The target, a nucleic acid-binding protein from Aerococcus: MKWSFQELRIQAQDPLAIDTSIEISDEMQERSDEILAMSPVKVDGFVIYEEATVLAQLQIALDVTLPSSRSLEPVNVSMAFSINERYLPKGMETDIIDDEAVLQIEVEGNSVDLTRAIEDNILLHLPQQRLTAEEAEEQELPMGKDWDMMTEDSYRSSLKGEEKIDPRLAKLKDLFADEASED

The starting design, a 70-residue minibinder: SSMAELEERFAILQNFLNVAKIALRILERRLKEVEGSDGEKAAKLRKMIAFTKRMIKEVLKEMKEVRAQL

Computed backbone of the complex, before any changes:
């Protein structure tokens, strides 16, 4: 799915509905050594042309086979996520005020390559922890009463890693703590 | 390697963005509840909203940079 900005100016002044499945498994496997198999990608949503930019709001669903992060055995993962992106010609600014969930992307050339955008987003949304049903059960067995024991097992597998949380989250938490203390 | 690093960074930024959007909606709702009756509380809430929006803008810029490396 690829259009020039001019084609979308004609076809997407009103929302252009997207309701399709795309076959991109070969492309995705060339781009990622981790993708062992992939279903067709279900794509639902719309694109709209607004003042020389293109807004895409899409729901993405697919099944993917990835190696287990623990054993490298094949794991089937169902993925579902949203794409909320505005495409602009490089160097362009817009006066359009988006919801804070919309990512503004500068594109080279004169075209919106929606298929490539979907591929890029799939790569960025691949789950980092991938466990077989047996591995997930082993990790969860003590958890019925104490999630701290489950985090100990996760801690062992992530001993080299830092906390996977943006440090600005602490600032946001403190902001709410101050507001809550109005008594 | 470098692809895995981009994926991890994007996931971290996405998590903050999701939490910050919820926080922003809560703050905006509270502002509507008080802005006609408690000017001091409304002024505090407006500062909190502005601060949250600034952090969101920073995160969106960083997510754009991650997207650009693909």

The binder's two helices meet two target regions. One includes Leu103, Leu123 and Leu124, with acidic Glu85 and Asp120 nearby. The other, toward the C-terminus, offers Leu169, Leu172, Leu175 and Phe176 among charged residues such as Arg168 and Glu179. All structures and outcomes here are computed rather than measured, and real binding may differ.

## Trial 1: Glu8 and Val66

Binder Glu8, which rests against target Gln128, changes to Tyr, and Val66, which grazes target Leu124, changes to Phe. Our model estimates that the pair diminishes binding. The variant cannot be placed reliably, so contacts do not reveal whether either ring is too bulky. The starting design stays.

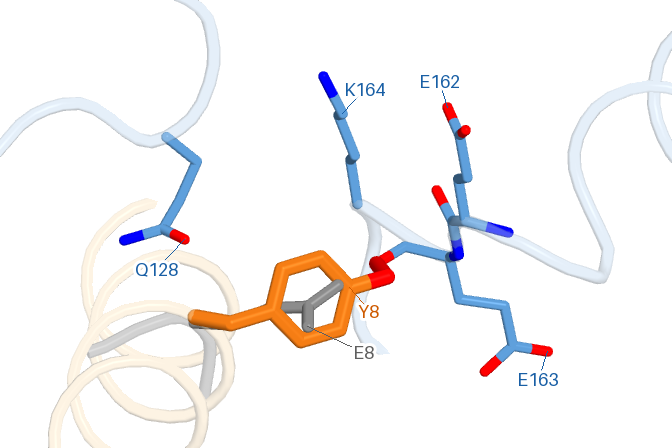
Glu8 to Tyr, with the old side chain gray, the new one orange, and target residues including Gln128 and Lys164 blue. Each close-up shows one of several predicted models, with close polar atoms joined by dashes; the description keeps to bonds found in a majority of the models.

## Trial 2: Leu17

Binder Leu17, which has no consistent target contact, changes to Ala. Under this substitution, predicted affinity goes down, and no dependable complex emerges. Contacts do not explain the loss, though leucine may support the binder's own fold.

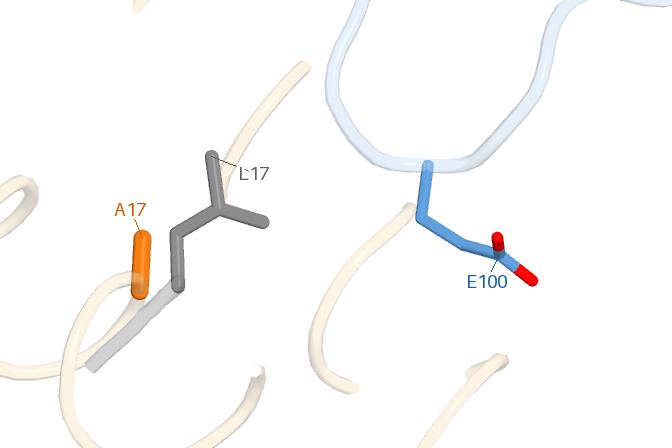
Leu17 to Ala, with target Glu100.

## Trial 3: Val19 and Lys41

Binder Val19, touching target Leu169, changes to Ile, and Lys41, just reaching target Glu182, changes to Arg. Versus the best design so far, this variant is predicted to bind about equally well. Both contacts persist, probably because each side chain keeps its chemical character. Neither substitution is carried forward.

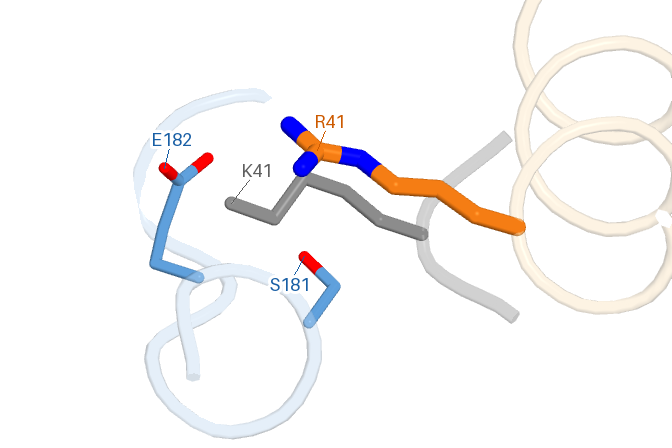
Lys41 to Arg, with target Ser181 and Glu182.

## Trial 4: Phe10 and Leu27

Binder Phe10, lying against target Leu124, changes to Val, and Leu27, against target Phe176, changes to Trp. Together, these changes sharply decrease the binder's predicted affinity, leaving its position uncertain. Valine may cover too little surface, or tryptophan may crowd its neighbors; this trial cannot separate the two.

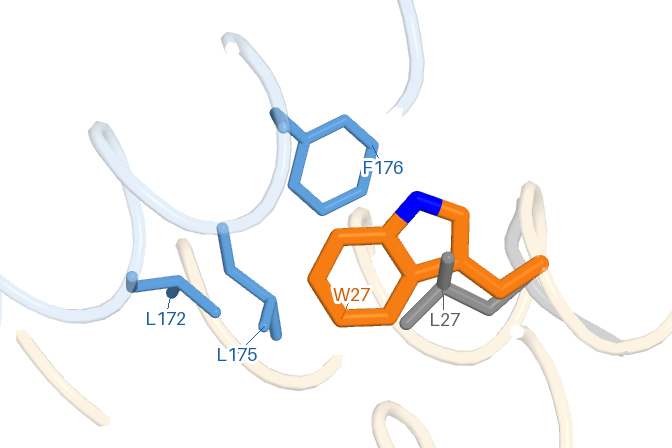
Leu27 to Trp, overlaid on the earlier design's pose, with target Leu172, Leu175 and Phe176.

## Trial 5: Ala23 and Arg67

Binder Ala23 changes to Tyr and Arg67 to Thr. The alanine nestles against target Leu172 and Phe176, while the arginine touches target Ile105 and forms salt bridges with Glu85 and Asp120. Our model estimates that binding is greatly diminished. The new contacts are unresolved, but tyrosine may overfill a tight space, and short, neutral threonine cannot replace those salt bridges.

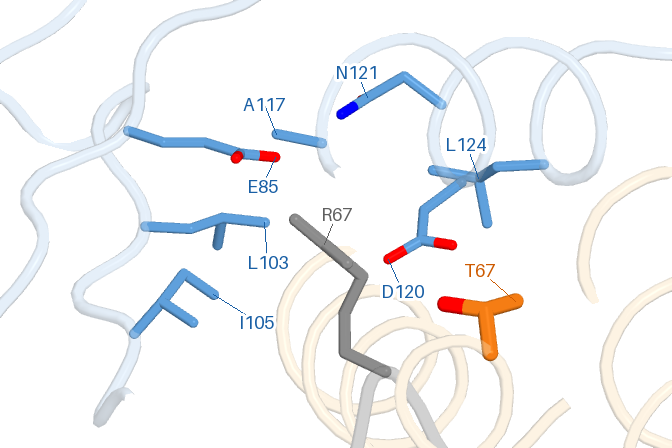
Arg67 to Thr, with target residues including Glu85, Ile105 and Asp120.

## Trial 6: Arg30

Binder Arg30, salt-bridged to target Glu179, changes to Asn. Under this substitution, predicted affinity holds roughly steady. Asparagine finds no lasting partner. Elsewhere, binder Glu8 gains contact with target Lys164, while binder Met55 and Met63 loosen from target Lys171 and Leu103, respectively. The bridge seems to add little, as is common where water competes for charges. The design keeps Arg30.

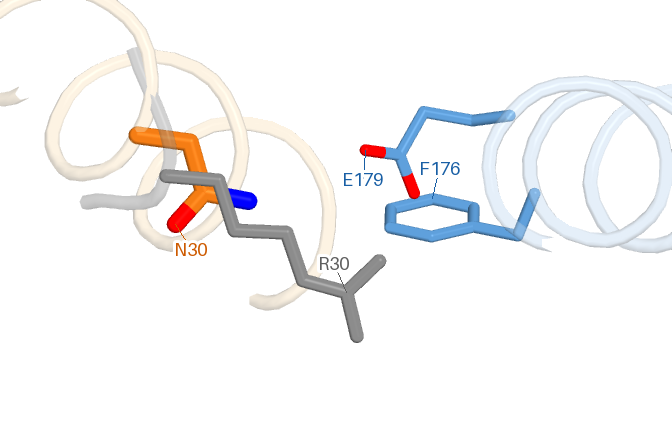
Arg30 to Asn, with target Phe176 and Glu179.

## Trial 7: Phe10

Binder Phe10, whose ring meets target Leu124, changes to Ile. Versus the best design so far, this variant is predicted to be much the weaker binder. It has no trustworthy placement. Hydrophobicity alone appears insufficient: isoleucine branches near the backbone and lacks the ring's reach and flat face.

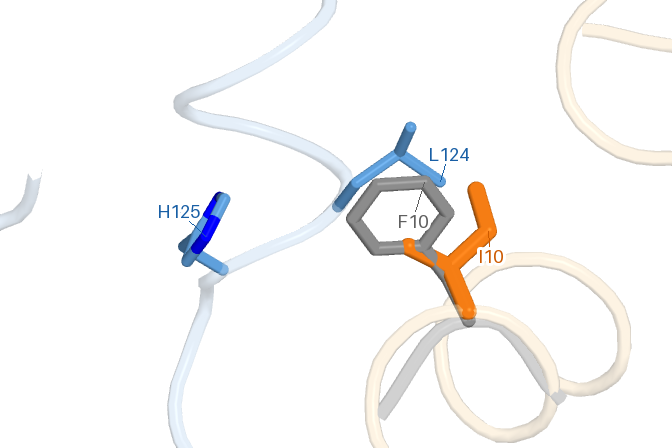
Phe10 to Ile, overlaid on the earlier design's pose, with target Leu124 and His125.

## Trial 8: Glu8 and Leu60

Binder Glu8, beside target Gln128, changes to Asp, and Leu60, against target Leu103, changes to Phe. Within the binder, these changes greatly decrease computed affinity, and the bound arrangement is unclear. Aspartate's shorter reach, phenylalanine's greater bulk, or both could be responsible.

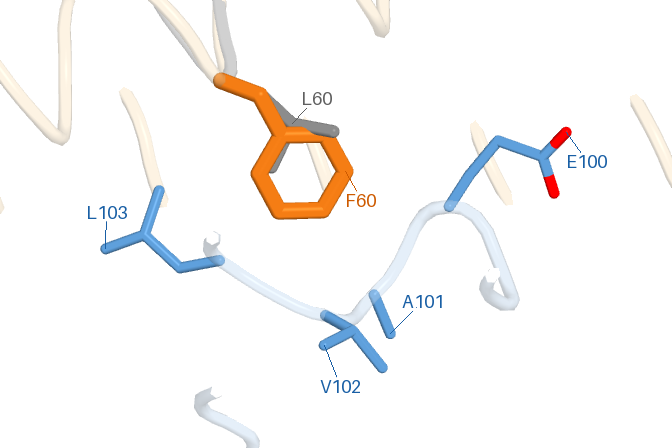
Leu60 to Phe, overlaid on the earlier design's pose, with target Glu100 through Leu103.

## Trial 9: Ala23 and Phe51

Binder Ala23, touching target Leu172 and Phe176, changes to Leu, as does binder Phe51, which touches target Lys171 and Leu175. Our model estimates that the pair diminishes binding, and it offers no reliable contacts. Crowding at position 23 and lost surface at position 51 are both plausible.

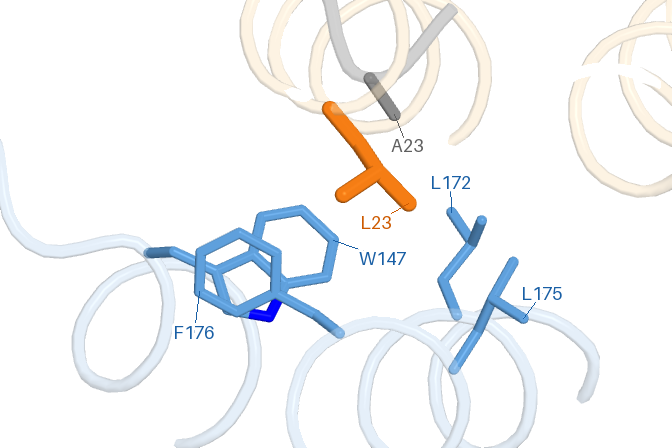
Ala23 to Leu, with target Trp147, Leu172, Leu175 and Phe176.

## Trial 10: Met55 and Glu58

Binder Met55 and Glu58 both change to Arg. The methionine lies along target Arg168, Lys171 and Leu172, and the glutamate forms a salt bridge with Arg168. Under these substitutions, predicted affinity drops steeply. No convincing complex results, but two new positive charges would probably repel this basic patch.

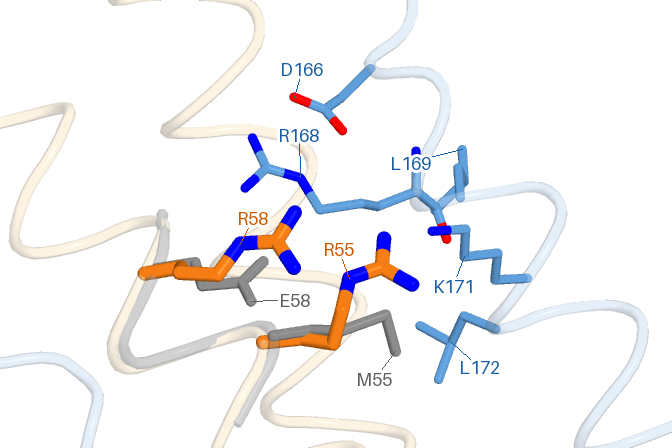
Met55 to Arg and Glu58 to Arg, overlaid on the earlier design's pose, with target residues including Arg168, Lys171 and Leu172.

## Trial 11: Phe10

Binder Phe10, the partner of target Leu124, changes to Val, this time alone. Versus the best design so far, the variant is expected to bind far more weakly, and its placement is doubtful. Valine thus suffices for a large loss without trial 4's tryptophan, probably because, like isoleucine, it cannot stand in for a ring.

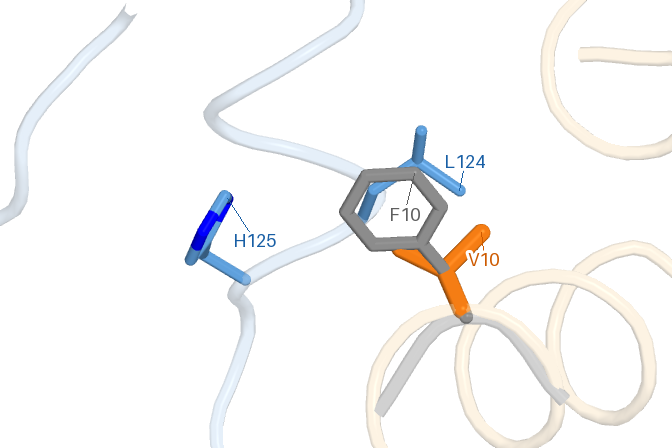
Phe10 to Val, overlaid on the earlier design's pose, with target Leu124 and His125.

## Trial 12: Ala23

Binder Ala23, tucked against target Leu172 and Phe176, changes to Leu alone. This change greatly decreases the binder's predicted affinity. Its contacts are uncertain, but the leucine and tyrosine variants all suggest room for only a small side chain. Trial 9's milder loss hints that Phe51 to Leu partly relieves the crowding. The starting design remains the best design so far.

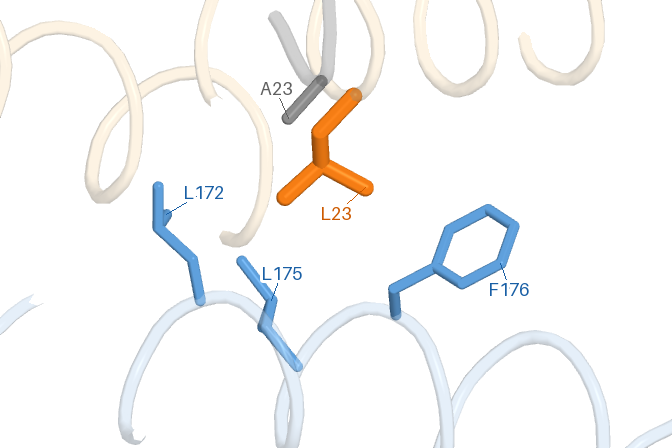
Ala23 to Leu, with target Leu172, Leu175 and Phe176.

## Trial 13: Phe10 and Met48

Binder Phe10, against target Leu124, changes to Tyr, and Met48, against target Leu175 and Glu179, changes to Ile. Our model estimates that the pair boosts binding, and both are carried forward.

Tyr10 keeps the Leu124 contact, and Ile48 keeps the one with Glu179. Binder Gln14 gains a hydrogen bond to target His125, and binder Thr52 now meets target Leu172. Binder Phe16, Met55 and Met63 ease away from target Asp166, Lys171 and Leu103, respectively. Retaining the ring while the interface resettles may explain the gain, but neither substitution can be credited alone.

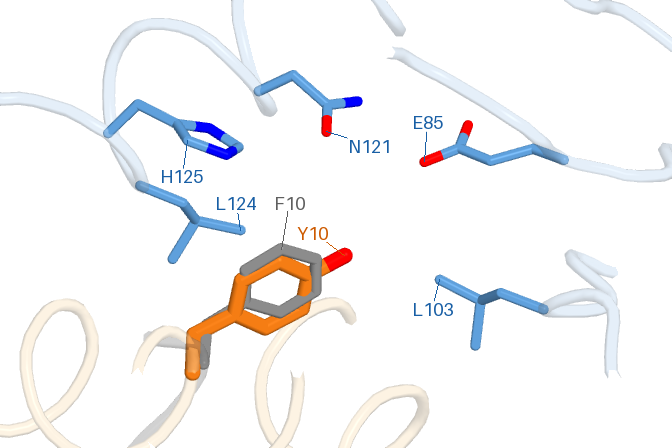
Phe10 to Tyr, with target residues including Asn121, Leu124 and His125.

## Trial 14: Met63

Binder Met63, now only brushing target Leu103, changes to Val. Under this substitution, predicted affinity goes down. Valine does settle against Leu103, and binder Tyr10 reaches target His125. However, binder Gln14 loses its hydrogen bond, and binder Glu7 and Phe16 lose contact with target Leu124 and Leu172, respectively. The local gain seems outweighed by losses elsewhere, and Met63 stays.

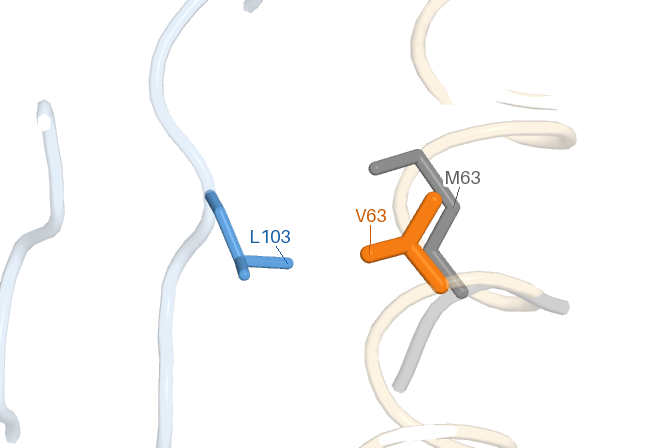
Met63 to Val, with target Leu103.

## Trial 15: Glu7

Binder Glu7, now lying against target Leu124 and Leu126, changes to Gln. Versus the best design so far, this variant is predicted to be much the stronger binder, and it is kept.

Gln7 still touches Leu124 and forms a hydrogen bond to the backbone of target Leu123. Binder Met3 loses contact with Leu123, and binder Lys21 loses a hydrogen bond to the backbone of target Ala101. The likely advantage is that a neutral amide, unlike a carboxylate, can donate a hydrogen bond and costs less to bury among leucines. It may also relieve repulsion from target Glu34, which lies near Glu7 in the starting complex.

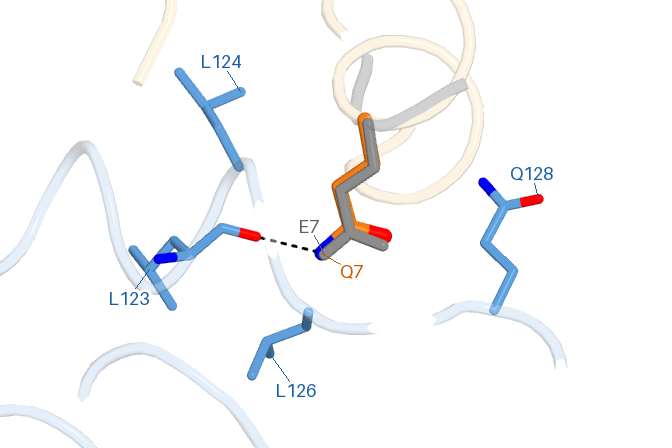
Glu7 to Gln, with target Leu123, Leu124, Leu126 and Gln128.

## What this target wants

The best design overall combines Glu7 to Gln, Phe10 to Tyr and Met48 to Ile, and is predicted to bind far better than the start.

Its sequence: SSMAELQERYAILQNFLNVAKIALRILERRLKEVEGSDGEKAAKLRKIIAFTKRMIKEVLKEMKEVRAQL

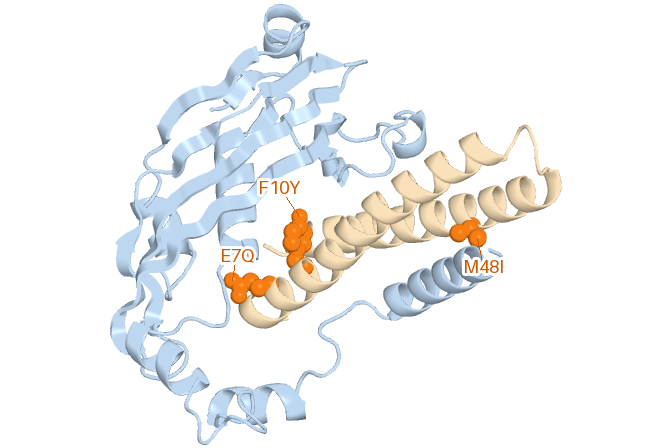
The final complex, with the target pale blue, the binder pale orange and the substituted side chains as orange spheres.

Around target Leu123 to His125, the predictions favor a neutral hydrogen-bond donor at binder position 7 and an aromatic ring at 10, with Gln14 reaching His125. Against target Leu172 and Phe176, they favor a small residue at binder position 23. Binder Phe16, Val19, Ile26, Leu27, Ile48, Phe51 and Met55 provide the surrounding hydrophobic cover for that target helix.

The favored design also matches charges, with binder Glu58 facing target Arg168 and binder Arg67 facing target Glu85 and Asp120, although neither is tested alone. Binder Arg30 appears dispensable, and conservative changes at 19 and 41 are tolerated together.

In the binder, the predictions argue against Val or Ile at 10, bulk at 23, Ala at 17, Val at 63, and paired positive charges at 55 and 58.